Scientist: The target is a cytochrome c domain-containing protein from Klausavirus: MSYDISMEKPPAEGCCTCHGGSYEEVGNMTSNVAPLWRHAAPQTDGLAGIDGKTGGEFAAYLRTGLEHMKTHRAEYEPLVRGDGTWGNYTNAVDFMTEVVEAAEANPAARFRVWR

The starting nanobody, numbered sequentially along its chain, is: EVQLVESGGGLVQPGGSLTLSCAASGFISRIDVMAWYRQAPGKKRELVALILDDGSTIYMDSVKGRFTISRDNAKNSVYLQMNSLRAEDTAVYYCAAYNLRTTTTSWGQGTLVTVSS

The two are predicted to dock like this:
Amino acid sequence: MSYDISMEKPPAEGCCTCHGGSYEEVGNMTSNVAPLWRHAAPQTDGLAGIDGKTGGEFAAYLRTGLEHMKTHRAEYEPLVRGDGTWGNYTNAVDFMTEVVEAAEANPAARFRVWR
Amino acid sequence: EVQLVESGGGLVQPGGSLTLSCAASGFISRIDVMAWYRQAPGKKRELVALILDDGSTIYMDSVKGRFTISRDNAKNSVYLQMNSLRAEDTAVYYCAAYNLRTTTTSWGQGTLVTVSS
Repeated sequence: MSYDISMEKPPAEGCCTCHGGSYEEVGNMTSNVAPLWRHAAPQTDGLAGIDGKTGGEFAAYLRTGLEHMKTHRAEYEPLVRGDGTWGNYTNAVDFMTEVVEAAEANPAARFRVWR
Repeated sequence: EVQLVESGGGLVQPGGSLTLSCAASGFISRIDVMAWYRQAPGKKRELVALILDDGSTIYMDSVKGRFTISRDNAKNSVYLQMNSLRAEDTAVYYCAAYNLRTTTTSWGQGTLVTVSS
């Protein structure tokens, strides 16, 4: 199926009428490339283990996995499931980049992963 | 449980240099990744550099050639040597440490670097 990732930012400081945070979609991606994320970031089971965590809790770790994937294409590309029609190495890198960048920019935002 | 204490921030002229330090204290087990992030007023927090326990380093393009990250594994400390500083390097710099054993990240409270005439 797919991974659907979102984040909830905390309410703006000082807003006495803001009772909840704001929701923001990060993106979605086919699970066919999930093995690449698992190989890059085994401690979080790829991207699955960021569920319920704030961006600040995982961003630095995921960044190390992302950069390793970007510099070791030959090690990662064979891990794509299927024939590449429904996800490829480039898709895996681009999506993980979006997630990592969102987490770095929003260390207090809580991430959710739907699979 | 790990507390990170940054030091070395301050006011410096353009073209100048500054060394930031960050020491882990409190209950210390293993720290796998140490990093520097920065956040300028009105801007998003961004990675500056990170270093693994084996000495491998990653730098963002904006600081390559000017900044050097290093670590002392025995002291669980990370350093950022900043050379050729520019006004756009003005920011609060945050130390971060990811503990592989506990799968947690600790953040310092930040140290202000101001690059100004």

Colleague: Every structure and outcome here is a computed prediction, with no laboratory measurement behind it.

Scientist: What does the binder mutation V33Y do in CDR1?

Colleague: Val33 has no assignable partner, because the starting nanobody cannot be placed reliably on the target. The mutant underperforms in silico. Its placement is also uncertain, so no contact explains the decline.

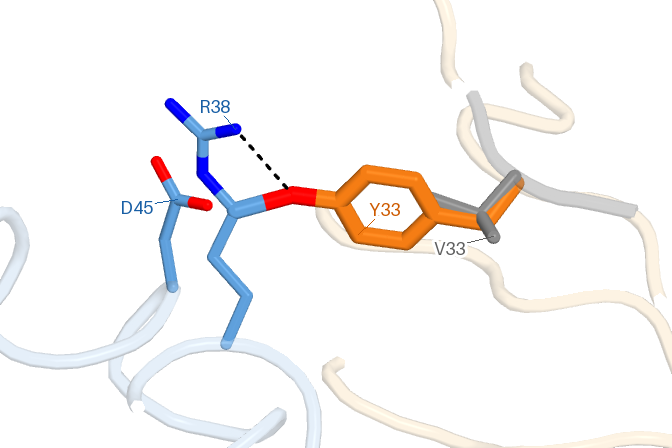
V33Y near target Arg38 and Asp45, with the old binder laid onto the new pose, the old side chain gray, the new one orange and target residues blue. The close-ups each come from a single predicted structure, whose polar contacts are dashed; only those that persist from model to model count as bonds in the text.

Scientist: And Y98M+L100T, in CDR3?

Colleague: Neither old residue has dependable contacts. The pair is predicted to be tolerated, without a gain, so the start remains the baseline. Binder Met98 rests against target Ala60 and Tyr61, and binder Thr100 also meets Tyr61. Smaller side chains may let the loop approach this helix.

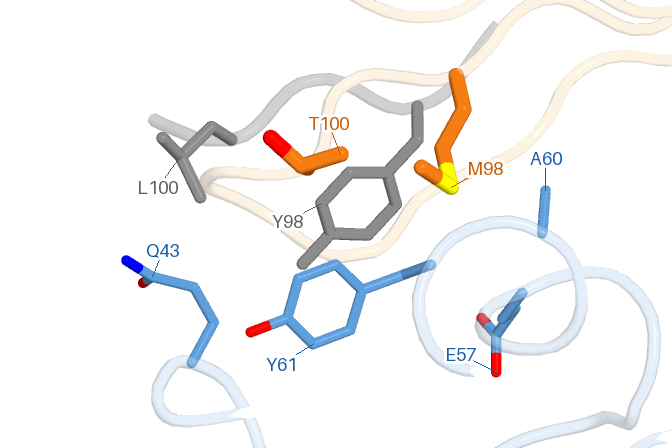
Y98M+L100T with target Gln43, Glu57, Ala60 and Tyr61.

Scientist: What about V33Y+I58T, which also changes CDR2?

Colleague: Binder Ile58, like Val33, has no defined partner. This combination is expected to hurt. Trading two aliphatic residues for hydroxyl-bearing ones leaves the orientation unresolved, and the cause is unclear.

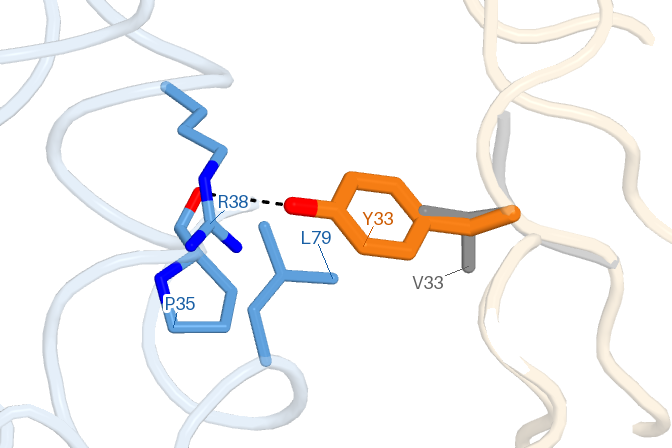
V33Y near target Pro35, Arg38 and Leu79, with the old binder laid onto the new pose.

Scientist: How does Y98R fare?

Colleague: It swaps an aromatic ring of unknown contacts for a flexible, positively charged side chain. That is computed to be unfavorable, and no trustworthy interface emerges to show why.

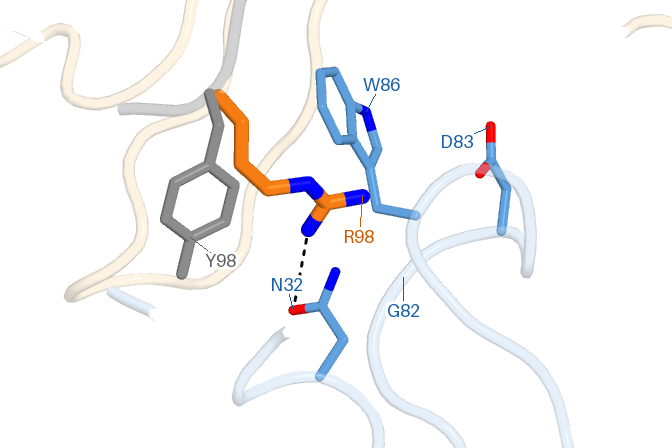
Y98R near target Asn32, Asp83 and Trp86, with the old binder laid onto the new pose.

Scientist: And T105H, further along CDR3?

Colleague: The threonine's partners are likewise undetermined. Histidine underperforms it in silico. The ring is bulkier, but with the binder still unplaced, I cannot point to a clash.

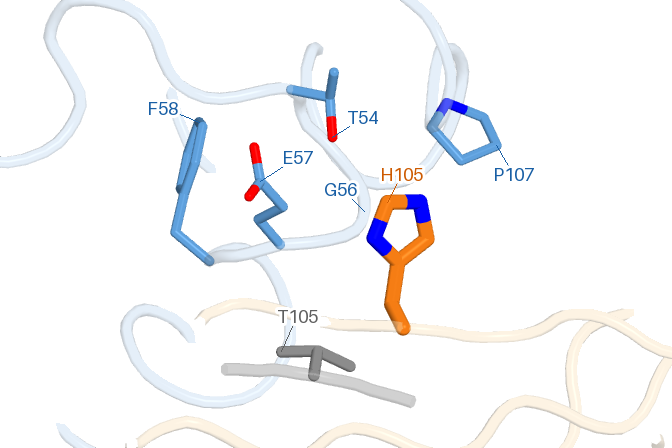
T105H with target Gly56, Glu57, Phe58 and Pro107.

Scientist: What happens with L50I+Y98R?

Colleague: Neither Leu50 in CDR2 nor Tyr98 has an established contact. The pair is predicted to be damaging, as the arginine was alone. The complex stays undefined, leaving isoleucine's contribution unknown.

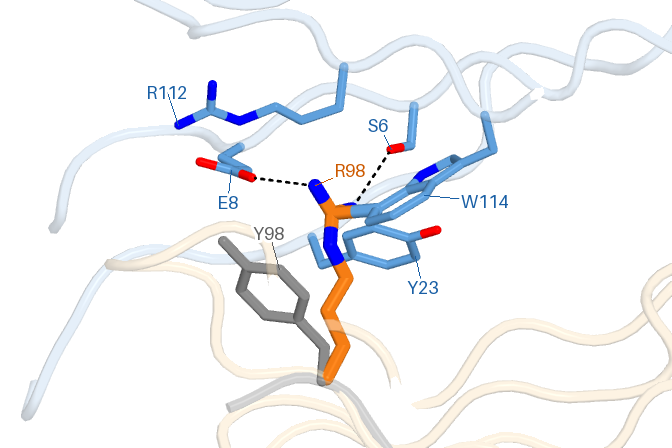
Y98R near target Glu8, Tyr23 and Trp114, with the old binder laid onto the new pose.

Scientist: What about L100V by itself?

Colleague: It shortens a CDR3 leucine with no assigned partner by one carbon. The mutant outperforms the start by a wide margin in silico and becomes the baseline. The nanobody now takes a definite position, with Val100 against Gln43 in a target loop. A compact, beta-branched side chain may fit better here or restrain CDR3 in a useful shape.

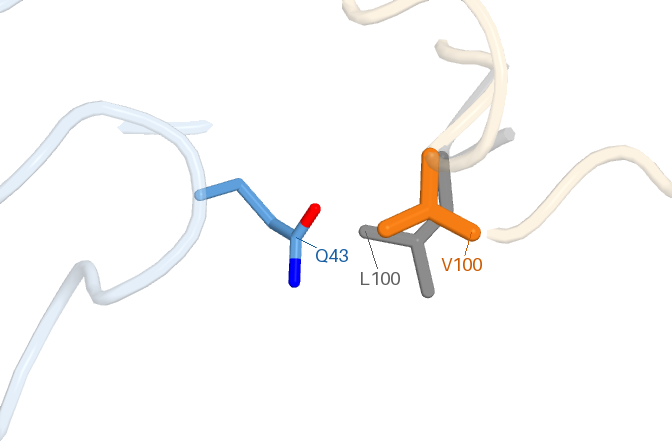
L100V with target Gln43.

Scientist: From there, what does V100L+T103V do?

Colleague: Binder Val100 leans on target Gln43, while binder Thr103 only grazes target Gln43, Lys53 and Glu57. The change is expected to hurt greatly, and the defined placement disappears. Restoring the starting leucine could account for that, so we learn little about Val103.

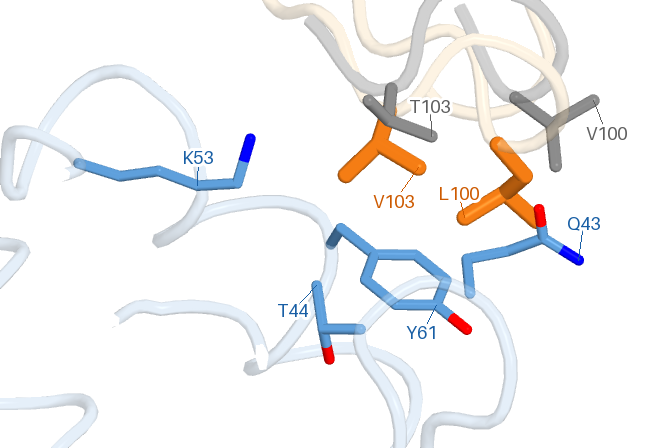
V100L+T103V laid onto the earlier pose, with target Gln43, Thr44, Lys53 and Tyr61.

Scientist: And L52Y+T103V?

Colleague: Leu52 in CDR2 sits against Thr64 on the target helix, and binder Thr103 has those same faint contacts. This pair is computed to be strongly unfavorable, with no reliable complex. Tyrosine may be too large beside Thr64, though the two mutations are not separated.

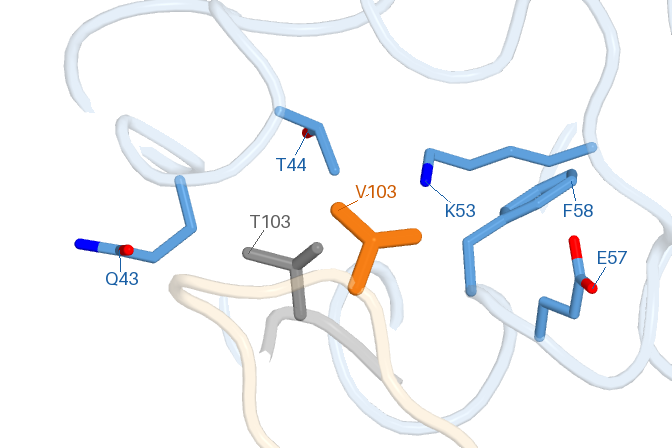
T103V laid onto the earlier pose, with target Gln43, Thr44, Lys53 and Phe58.

Scientist: How about Y98K+V100N?

Colleague: Binder Tyr98 lies against target Tyr61, and binder Val100 against target Gln43. The mutant underperforms badly in silico and loses its settled orientation. Lysine and asparagine are costly to remove from water, so they plausibly make poor substitutes for aromatic and aliphatic packing.

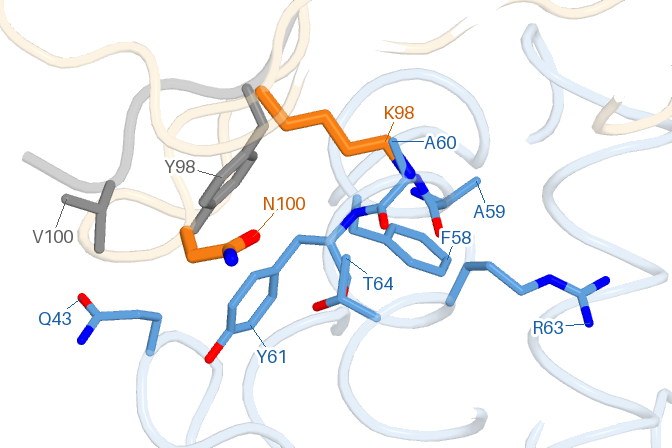
Y98K+V100N laid onto the earlier pose, with target Gln43, Ala60, Tyr61 and Thr64.

Scientist: What comes of L52I+T104S?

Colleague: Binder Leu52 contacts target Thr64, and Thr104 in CDR3 just brushes target Glu57. The pair is predicted to be advantageous, and both mutations join the baseline. Ile52 and Ser104 keep those respective contacts, while binder Tyr98 gains packing and a hydrogen bond with target Gln43. The benefit may come from a subtle repositioning, which either mutation could cause.

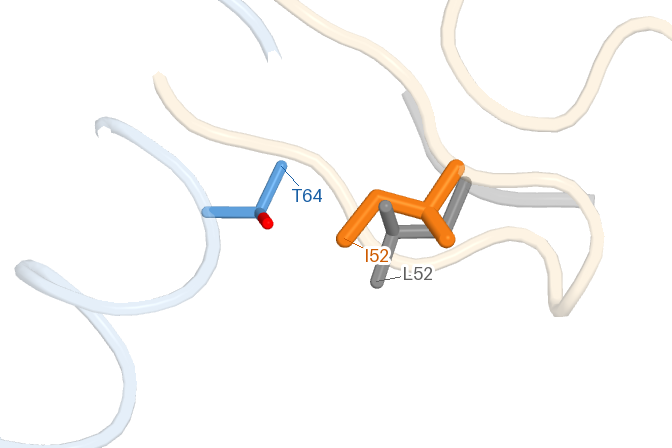
L52I with target Thr64.

Scientist: On that background, what about I52Y+T103V?

Colleague: Binder Ile52 rests on target Thr64, and binder Thr103 skims target Gln43 and Lys53. The combination is predicted to be severely damaging, and the nanobody can no longer be placed with confidence. As before, a ring at position 52 may crowd the helix, but Val103 could contribute.

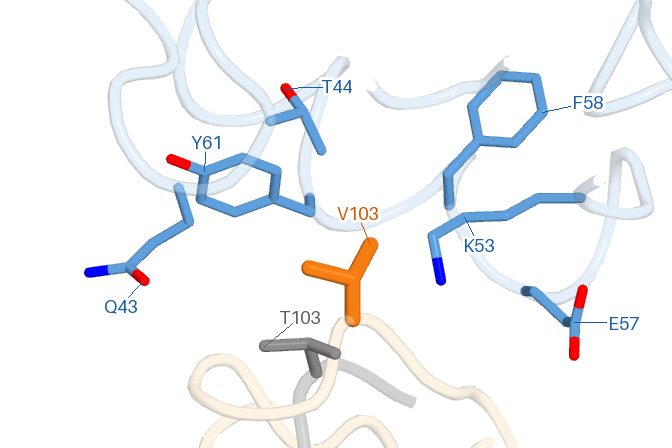
T103V with target Gln43, Thr44, Lys53 and Phe58.

Scientist: And I52Y+V100L?

Colleague: The old isoleucine and valine meet target Thr64 and Gln43, respectively. Replacing both is expected to hurt a great deal, and no dependable interface remains. Leucine already compares poorly with valine at 100, so the tyrosine cannot take all the blame.

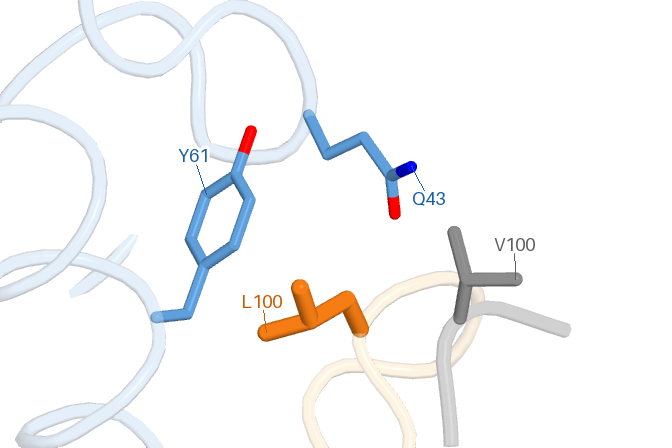
V100L with target Gln43 and Tyr61.

Scientist: What does L50F do alone?

Colleague: Binder Leu50 nestles against target Arg63 and Thr64. Phenylalanine is computed to be highly unfavorable, leaving the placement uncertain. Both side chains are hydrophobic, so shape is the likely problem: a broad, rigid ring may not fit where leucine meets the helix.

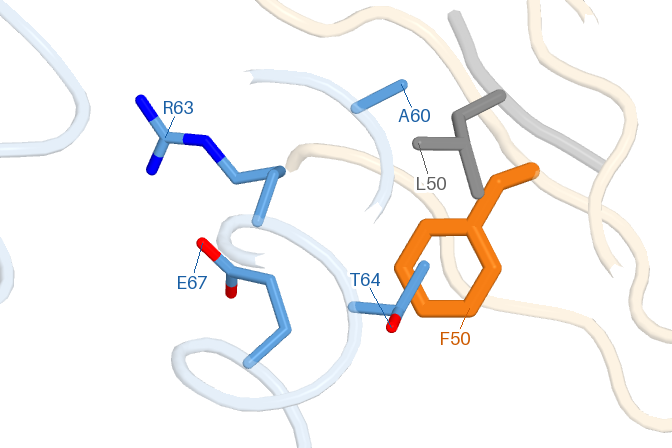
L50F with target Ala60, Arg63, Thr64 and Glu67.

Scientist: How does Y98A+T103V compare?

Colleague: Binder Tyr98 contacts target Tyr61 and Gln43, hydrogen-bonding to the latter, while binder Thr103 hardly reaches target Gln43 and Lys53. The mutant outperforms the baseline in silico, and both mutations carry forward. Ala98 only grazes target Ala60, but Val103 settles among target Gln43, Thr44, Lys53 and Phe58. Binder Val100 now meets target Tyr61, and binder Thr105 hydrogen-bonds to the backbone of target Gly56.

Valine replaces threonine's hydroxyl with a methyl, which should suit a phenyl ring and a lysine's hydrocarbon stem. The earlier Val103 mutants all retained Tyr98, so removing that ring may let CDR3 sit closer. They carried other suspect mutations too, however, and neither change here is isolated.

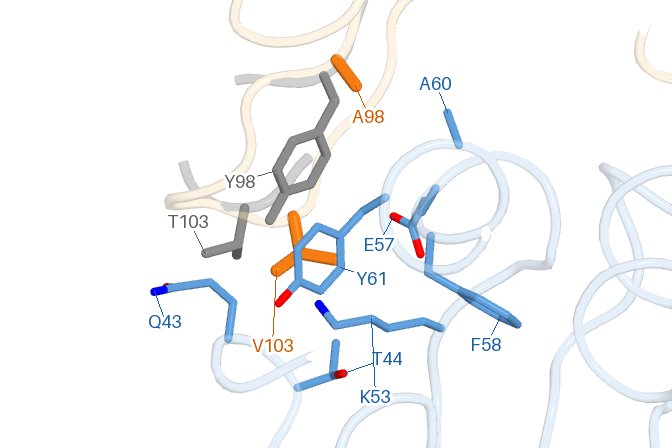
Y98A+T103V with target Gln43, Thr44, Lys53, Phe58, Ala60 and Tyr61.

Scientist: What about L50Y+V100Y?

Colleague: Binder Leu50 spans target Arg63 and Thr64, and binder Val100 touches target Tyr61. The pair underperforms heavily in silico. Tyr100 keeps Tyr61 and adds packing and a hydrogen bond with Thr64, but Tyr50 retains only Arg63, and binder Val33 loses Thr64. The rings seem to displace the aliphatic groups around that threonine, at a cost the new bond does not repay.

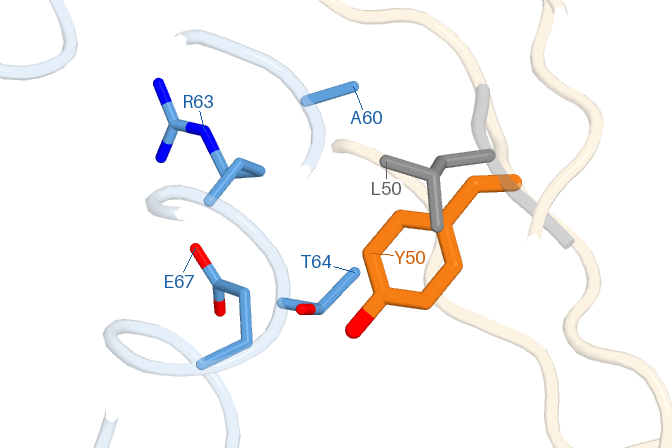
L50Y with target Ala60, Arg63, Thr64 and Glu67.

Scientist: And V33Y+R101S?

Colleague: Binder Val33 presses on target Thr64, while Arg101 in CDR3 has only a glancing contact with target Gln43. The mutant is computed to be unfavorable. Tyr33 lies against target Tyr61 and Thr64, hydrogen-bonding to the latter, and Ser101 makes a backbone hydrogen bond to Gln43. However, binder Leu50 loses target Arg63, suggesting that the added bulk disturbs neighboring packing.

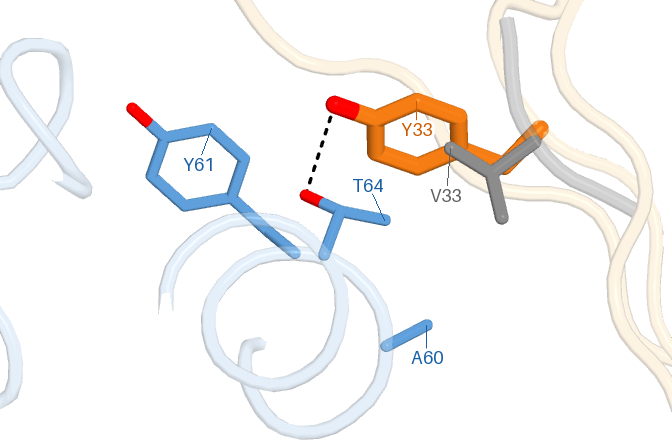
V33Y with target Ala60, Tyr61 and Thr64.

Scientist: What happens with A98Y+V100Y?

Colleague: Binder Ala98 lightly touches target Ala60, and binder Val100 rests on target Tyr61. This is predicted to be very damaging, with no credible placement left. Two nearby rings probably overfill the space between CDR3 and the helix.

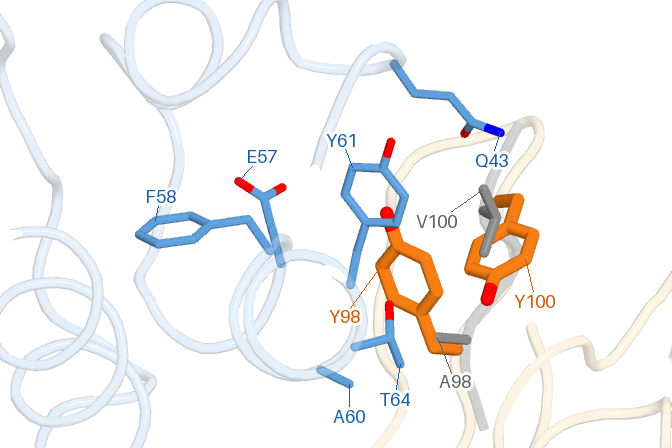
A98Y+V100Y with target Gln43, Ala60, Tyr61 and Thr64.

Scientist: And R101Y+T102A?

Colleague: These CDR3 residues just brush target Gln43 and Lys53, respectively. The pair is computed to be about neutral, so the baseline stays. Tyr101 still only skims Gln43, and Ala102 has no persistent partner. Both positions appear peripheral, which would explain why a ring is tolerated here.

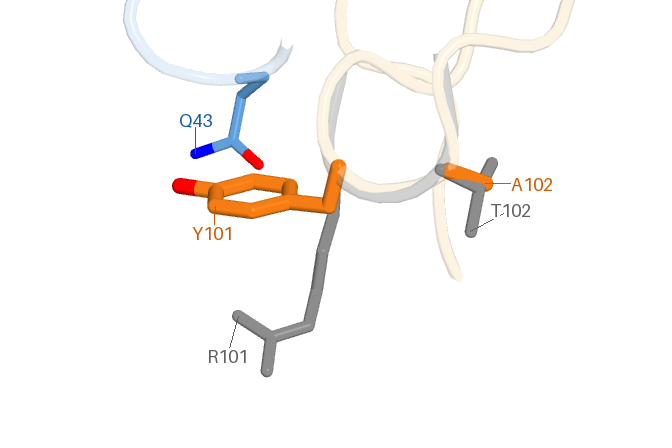
R101Y+T102A with target Gln43.

Scientist: Which design comes out best overall?

Colleague: The one carrying L52I+Y98A+L100V+T103V+T104S, which far outperforms the start in silico and has a confidently modelled interface: EVQLVESGGGLVQPGGSLTLSCAASGFISRIDVMAWYRQAPGKKRELVALIIDDGSTIYMDSVKGRFTISRDNAKNSVYLQMNSLRAEDTAVYYCAAANVRTVSTSWGQGTLVTVSS

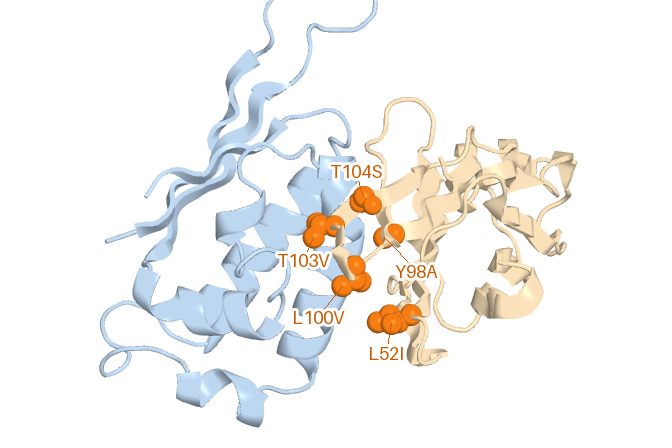
The whole final complex, with the target pale blue, the binder pale orange and side chains that differ from the start as orange spheres.

Scientist: So what does this target want from a binder?

Colleague: The predictions favor modestly sized aliphatic side chains along its helix. Binder Val33, Leu50 and Ile52 gather around target Thr64, with Leu50 also reaching target Arg63 and binder Ile58 meeting target Glu67. In CDR3, they favor valine at 100, the clearest single improvement, against target Tyr61. They also favor a small alanine at 98 together with valine at 103, which contacts target Gln43, Thr44, Lys53 and Phe58.

Hydrogen-bonding groups complete the modelled interface. Binder Thr105 bonds to the backbone of target Gly56 and Glu57, framework Trp107 to that of Gly56, and framework Tyr37 to target Glu104. Framework Lys44, Arg45 and Leu47 lie against target Ala105, Pro107 and Arg63, respectively, though no mutant probes the framework.

Binder positions 101 and 102 appear to allow variation. The predictions disfavor leucine at 100 and phenylalanine at 50. Less certainly, because the evidence comes from paired mutations or unplaced binders, they also disfavor tyrosine at 33, 50, 52 or 100 and a positive charge at 98. Keeping the close aliphatic fit around target Thr64 is expected to help more than adding a hydrogen bond with a bulky ring.